Designing a minibinder against bacterial glutaredoxin

How can a small helical protein cover a surface where aromatic rings and a proline lie among charged side chains? Burying the rings is generally favorable, but taking water away from a charge is costly unless a partner replaces it. A site on bacterial glutaredoxin poses this problem to an 85-residue minibinder.

Target: MSNVVLYTKAYCPFCQRALALLDSKGVDYTNIDIGVHPERRDEMIDKANGGYTVPQIFINDEHIGGCDDMMAIEAQGLLDAKLNA

Starting binder: GKSNEELFEEFLRELEKRDRKKLEELYKKNPEKFKSREVVEYELSEVFEEVLKKKYPGLVISPEHLERMEDMVMRLFEEVKRKNQ

Predicted structure:
């Protein structure tokens, strides 16, 4: 089982698109809402090597990036392998 | 008192005013940020949370409300871009 973690905010269309893709694949992810939990923002930025926007997506502790990054991996046919590793 | 829908309508009008100001500020002072949809949406998510927390803390936002907010943001972004070409 892969460990999928996203950092998100409530009003975040890119977050919703990323979550929708993961939902379509039946992924059981951890969603950390940094608007609700502002104390988790600094940990996101540190893990994302300075990336401060949302979403920030991690699969098995690998920083995937944001929504567009995950969508690119999916378009290459590589996302399922990462999710099932 | 006001219904949740009446509160949302007031919130949306206030949010539109603030989002327009932020977008114009980004265009003028930080044009590289304005070019990045990720950064723009992040900056506007901060405006959303500030207005909600400080002025409308009891407002319940539905998925339909989020769609209306996204539609408003898209129109503003194109409007600011067009006016400042």
């Amino acid at each position: 089982m892969s460990n999928v973690v996203l950092y998100t905010k409530a009003y975040c269309p890119f977050c919703q698109r990323a979550l929708a893709l993961l939902d379509s694949k039946g992924v059981d992810y951890t969603n950390i809402d940094i608007g609700v939990h502002p104390e988790r923002r600094d940990e996101m930025i540190d893990k994302a090597n300075g990336g401060y926007t949302v979403p920030q997506i991690f699969i098995n502790d690998e920083h995937i990036g944001g929504c567009d990054d995950m969508m690119a991996i999916e378009a290459q046919g590589l996302l399922d392998a990462k999710l099932n590793a | 008192g006001k219904s949740n829908e009446e509160l949302f309508e007031e919130f949306l009008r206030e949010l539109e005013k603030r989002d327009r100001k932020k977008l114009e500020e980004l265009y003028k002072k930080n044009p590289e940020k304005f070019k990045s949809r990720e950064v723009v949406e992040y900056e506007l998510s901060e405006v959303f949370e500030e207005v909600l927390k400080k002025k409308y803390p009891g407002l319940v936002i539905s998925p339909e409300h989020l769609e209306r907010m996204e539609d408003m943001v898209m129109r503003l972004f194109e409007e600011v871009k067009r006016k400042n070409q």

All structures and binding effects here are computed and would need testing at the bench. Each mutant is made from and compared with the running best, initially the starting binder.

1. Is predicted binding gained or reduced with R37→L + E49→W? Prediction: Reduced. On binder helix 2, R37 lies against target F14, and E49 forms a salt bridge with target K9, though near the like-charged target D33. The mutant cannot be placed reliably on the target. Tryptophan cannot supply that salt bridge, but either substitution could be responsible.

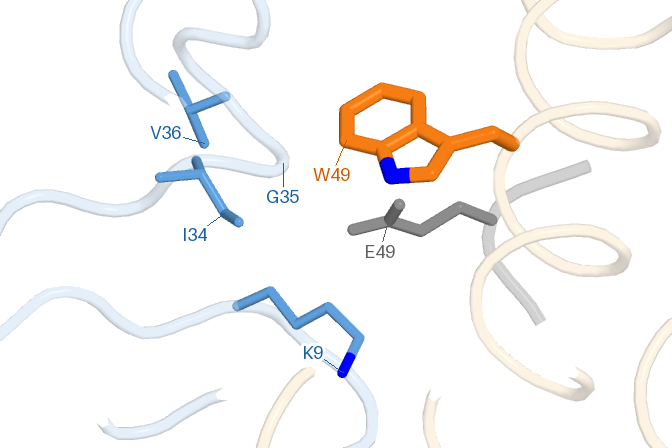
E49→W near target K9, I34, G35 and V36, with the old side chain gray, the new one orange and target residues blue. Dashes in these pictures mark polar contacts in a single prediction; the text goes by what most predictions agree on, which may be fewer bonds.

2. How does E41→R + E70→A affect modelled recognition of the target? Prediction: Recognition suffers. Binder E41, on helix 2, touches target P13 and F14, while E70, on helix 3, touches P13 and pairs with target R17. No dependable binding arrangement emerges. Removing R17's partner while adding positive charge nearby may be unfavorable.

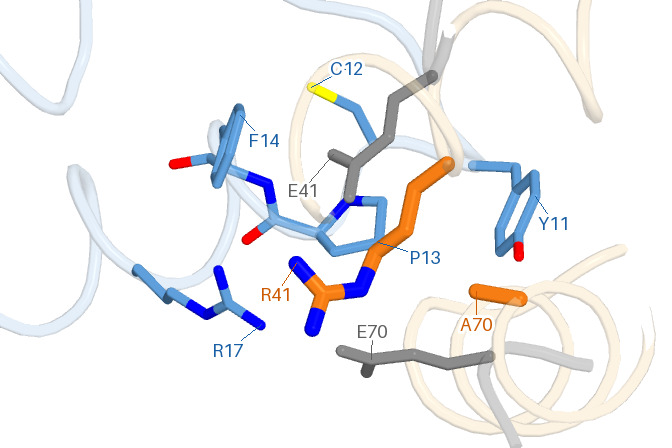
E41→R + E70→A, superimposed beside target Y11, C12, P13, F14 and R17.

3. Does E41→I + E70→L show enhanced predicted affinity over the running best? Prediction: Yes, enhanced. I41 keeps the contacts with target P13 and F14, and L70 gives up the salt bridge to target R17 but now touches F14 as well as P13. Nonpolar side chains plausibly suit these rings, though neither substitution is tested alone. Elsewhere, binder R37 gains a salt bridge to target D68, and binder E46 loses its bridge to target K9. Both substitutions are carried forward.

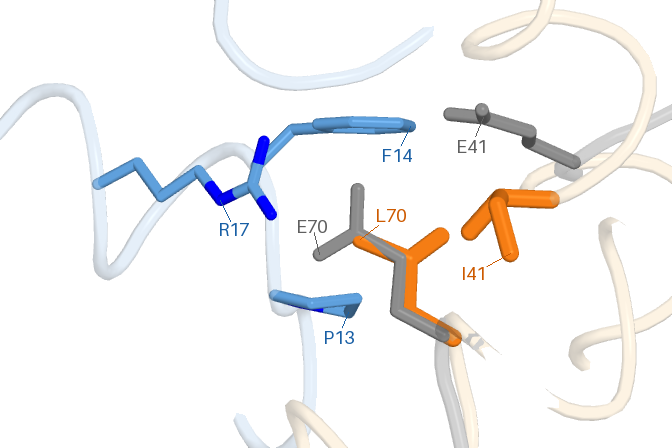
E41→I + E70→L, superimposed beside target P13, F14 and R17.

4. Would V40→A + E46→D make the binder better? Prediction: Probably not; it looks much worse. Neither helix 2 residue touches the target steadily in the running best, yet the mutant has no convincing placement. The contacts do not explain the loss.

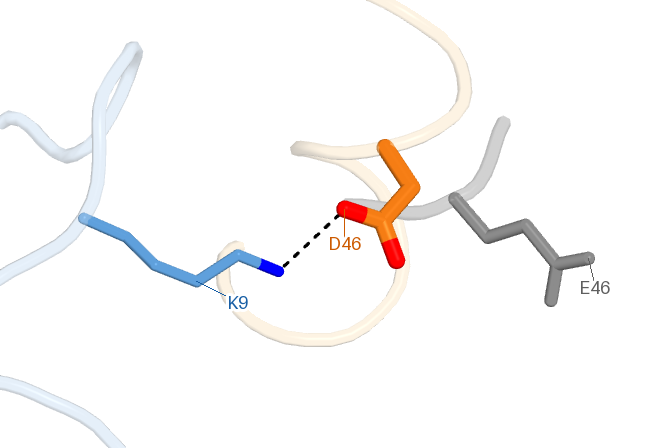
E46→D near target K9.

5. Is computed binding gained or reduced with P63→L? Prediction: Reduced. Proline and leucine both rest against target Q16 from helix 3, but binder M69 loses contact with target P13. Proline's constrained backbone may help position this helix.

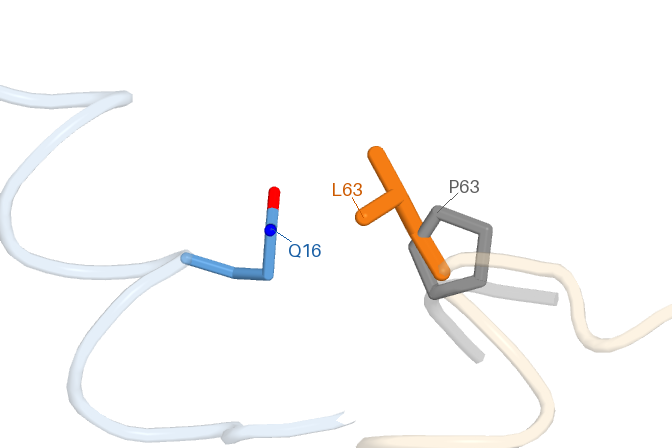
P63→L near target Q16.

6. What does R37→V + L70→V do to modelled recognition? Prediction: Recognition suffers greatly. Binder R37 touches target F14 and pairs with target D68, while L70 covers target P13 and F14. The mutant's position on the target is uncertain. Valine is shorter and less suited to helices than either original, so the cost could arise at either site.

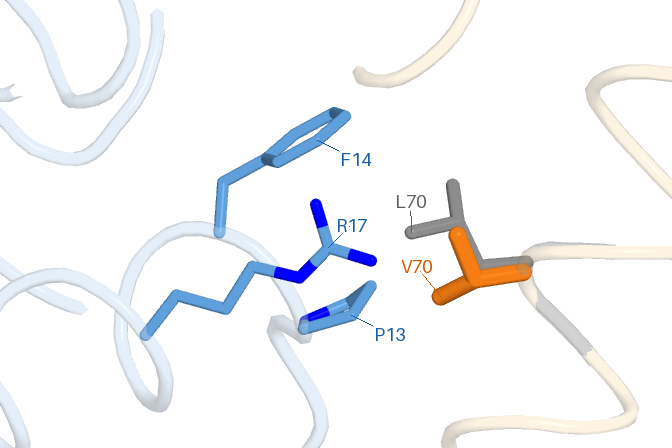
L70→V, superimposed beside target P13, F14 and R17.

7. Does E46→D alone enhance predicted affinity over the running best? Prediction: No, it is sharply diminished. Binder E46 has no persistent target contact, yet shortening it by one carbon leaves no reliable complex. This substitution could therefore account for mutant 4. Aspartate's weaker preference for helices is a possible cause, but the contacts offer no answer.

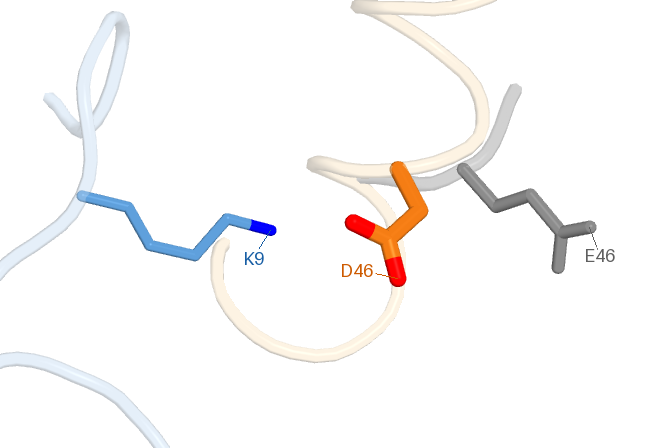
E46→D, superimposed beside target K9.

8. Would M69→Y make the binder better? Prediction: Probably, yes, and by a wide margin. Tyrosine on helix 3 meets target P13 just as methionine does, and binder E38 gains contact with target T53. Aromatic rings often stack favorably against proline, which may explain a gain larger than the contact changes suggest. Y69 joins I41 and L70 in the running best.

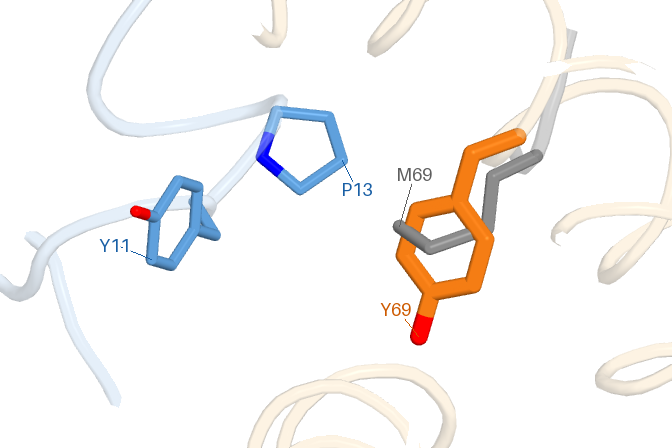
M69→Y near target Y11 and P13.

9. Is predicted binding gained or reduced with E46→D + L70→F? Prediction: Greatly reduced. D46 only grazes target K9, where E46 has no lasting contact. F70 keeps leucine's contacts with target P13 and F14 and extends to R17. Since E46→D is already damaging alone, this pair says little about phenylalanine.

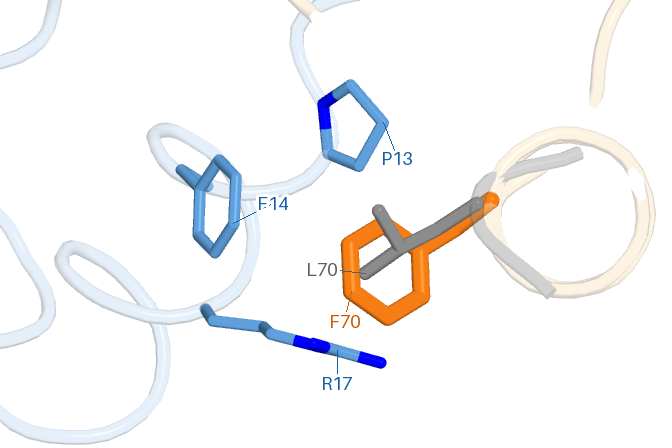
L70→F near target P13, F14 and R17.

10. How does E9→D affect modelled recognition? Prediction: Recognition looks essentially the same. Binder position 9 lies on helix 1, and neither acid engages the target steadily. A hydrogen bond appears between binder S45 and target K9 without evident benefit, and the substitution is not kept.

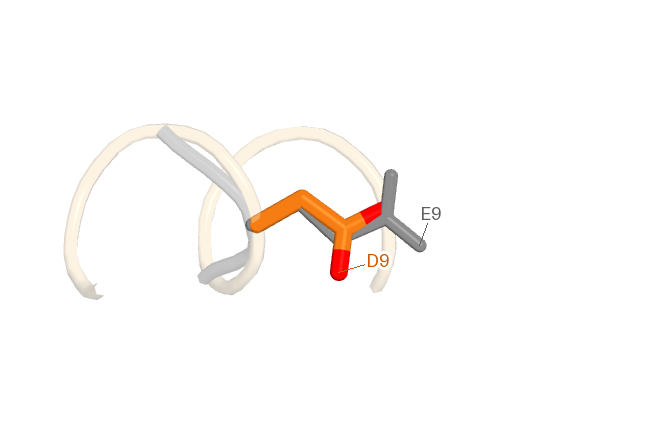
E9→D, with no target residue close enough to draw.

11. Does R37→S + L70→E show enhanced predicted affinity over the running best? Prediction: No, comparable. S37 still touches target F14, shedding both the salt bridge to target D68 and the like-charge encounter with target R17. E70 retains contact with target P13 and F14 and pairs with R17, while binder E67 loses that pairing. These exchanges may cancel, suggesting that neither R37 nor L70 is indispensable. The running best stays.

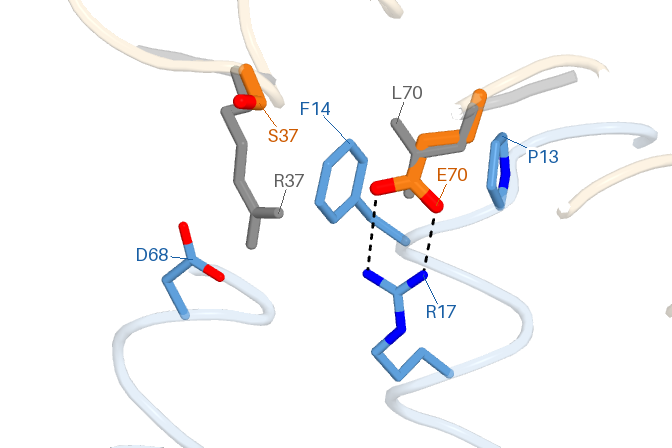
R37→S + L70→E near target P13, F14, R17 and D68.

12. Would E38→N + E49→L make the binder better? Prediction: Probably not; it looks far worse. On helix 2, N38 removes a negative charge near target D68 and stays against target F14, but loses target T53. L49 trades the salt bridge to target K9 for contact with target Y11. Binder I41 and L66 also lose target P13. The lost pairing and packing may outweigh the relief of repulsion, though neither substitution is isolated.

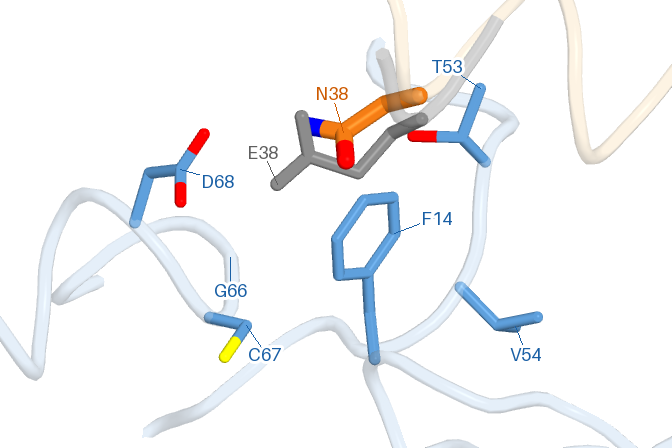
E38→N near target F14, T53 and D68.

13. Is computed binding gained or reduced with E38→K + P63→A? Prediction: Reduced. K38 still touches target F14 and T53, and A63 still touches target Q16. Lysine removes the like charge beside target D68 but forms no salt bridge with it. The contacts leave the decline unexplained, although losing proline may matter, as in mutant 5.

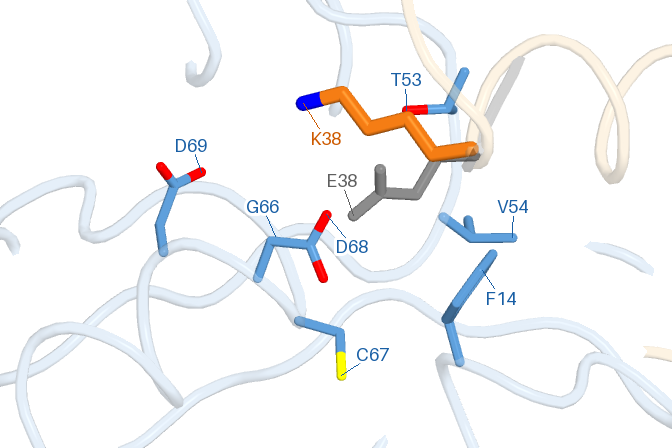
E38→K near target F14, T53, D68 and D69.

14. What is the effect of I61→L on modelled recognition? Prediction: Recognition suffers. Both residues lie against target Y11 from a binder loop. They differ only in branching, so isoleucine may fit the ring or support the loop better, a distinction the contacts do not resolve.

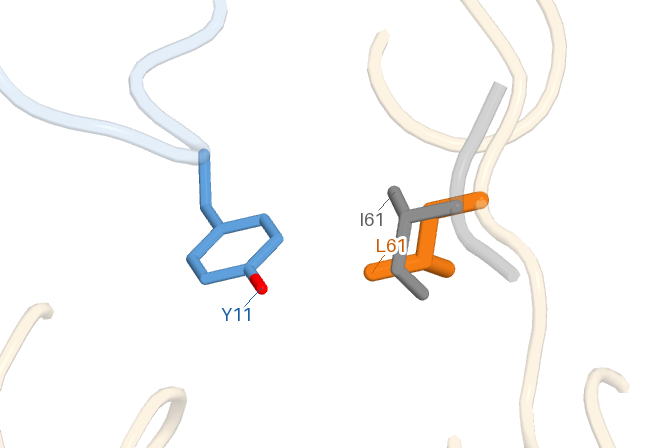
I61→L near target Y11.

15. Does E38→D + L66→A enhance predicted affinity over the running best? Prediction: No, it is strongly diminished. Binder E38 reaches target F14 and T53, and L66 on helix 3 spans target Y11 and P13. With both shortened, no trustworthy placement is found. Lost reach at either position could be the cause.

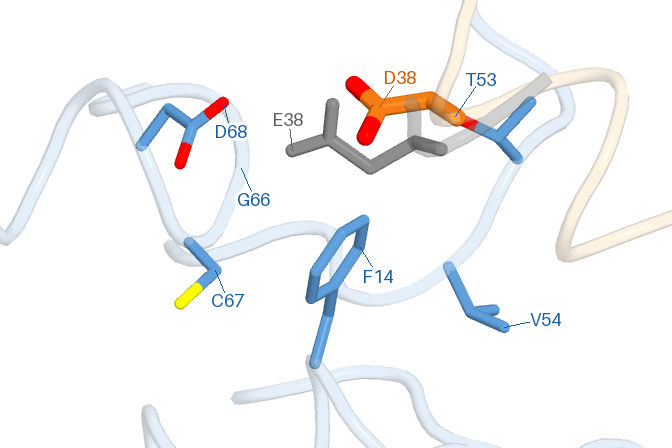
E38→D near target F14, T53 and D68.

16. Would V39→N + I41→Q make the binder better? Prediction: Probably not; it looks unchanged. On helix 2, V39 brushes target Y52 and T53, and N39 brushes only T53. Q41 preserves isoleucine's contacts with target P13 and F14, suggesting that a neutral polar side chain can also cover these rings. Neither substitution is kept.

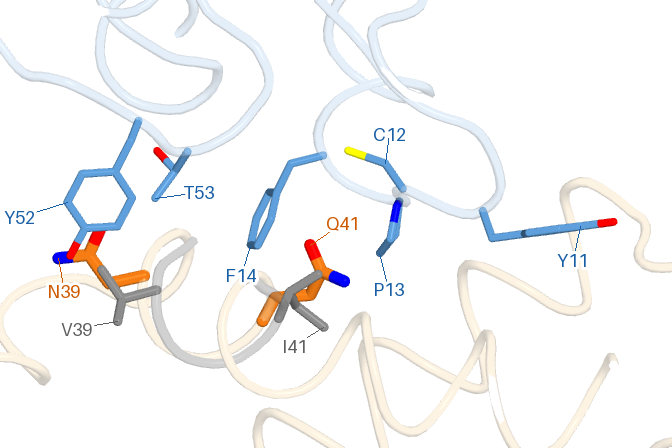
V39→N + I41→Q near target P13, F14, Y52 and T53.

17. Is predicted binding gained or reduced with L70→F alone? Prediction: Greatly reduced. Phenylalanine adds target R17 to leucine's contacts with P13 and F14, but binder L66 loses target P13. The rigid ring may crowd neighboring packing. Each substitution in mutant 9 thus looks harmful on its own.

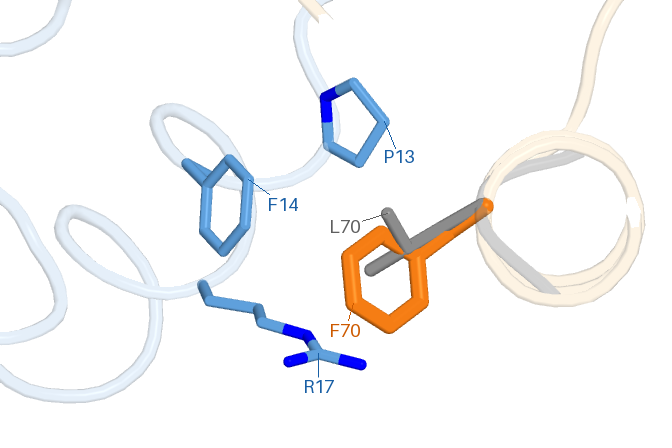
L70→F near target P13, F14 and R17.

18. How does E67→D affect modelled recognition? Prediction: Recognition suffers. Either acid on binder helix 3 forms a salt bridge with target R17, so no lost contact accounts for it. The shorter aspartate may pair with poorer geometry or weaken the helix.

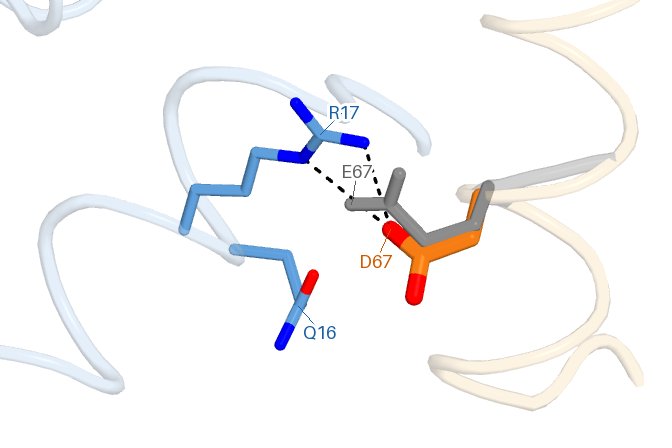
E67→D near target Q16 and R17.

19. Does L70→Y show enhanced predicted affinity over the running best? Prediction: No, greatly diminished. Like phenylalanine, tyrosine keeps target P13 and F14 and reaches R17. Binder E38 shifts from target T53 toward C67 and D68, and binder P63 loses its packing against target Q16. Together, the aromatic mutants suggest that a bulky ring fits position 70 poorly.

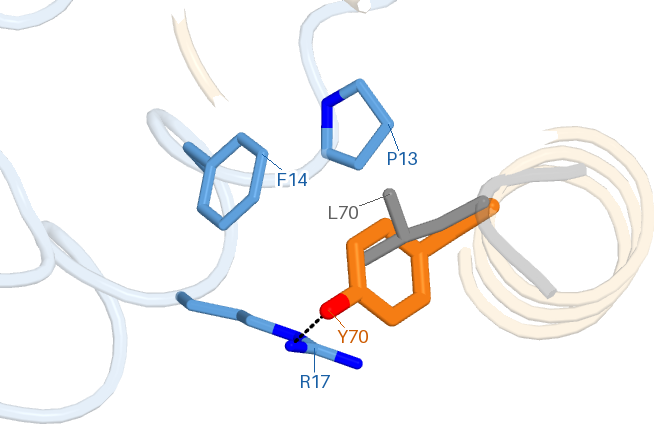
L70→Y near target P13, F14 and R17.

The best design overall is mutant 8, carrying E41→I + M69→Y + E70→L. It is predicted to be far better than the start, with a confidently modelled interface.

Final binder: GKSNEELFEEFLRELEKRDRKKLEELYKKNPEKFKSREVVIYELSEVFEEVLKKKYPGLVISPEHLERYLDMVMRLFEEVKRKNQ

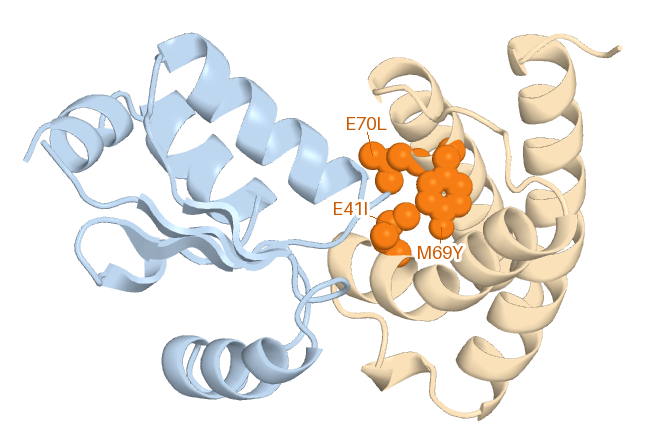
The final complex, with the target pale blue, the binder pale orange and side chains that differ from the start as orange spheres.

The predictions favor a binder that closely covers target Y11, P13 and F14. Binder F48, L52, I61 and L66 gather around Y11, with isoleucine preferred to leucine at 61. Binder I41 and L70 cover P13 and F14, and tyrosine at 69, against P13, gives the clearest gain from a single substitution. Glutamine at 41 and glutamate at 70 are each tolerated in paired substitutions, so fit may matter more there than strict hydrophobicity.

Around this center, the favored design pairs binder E49 with target K9, binder E67 with target R17, and the apparently replaceable binder R37 with target D68. Binder Y42 hydrogen-bonds to target R41 and lies against target Y52 and T53, while binder E38 meets target F14 and T53, and binder P63 meets target Q16.

The predictions argue against phenylalanine or tyrosine at binder position 70, leucine at 63, and shortening glutamate to aspartate at 46 or 67, even though E46 lacks a steady target contact. Keeping binder E38, E49 and L66 also looks prudent, although that evidence comes only from paired substitutions.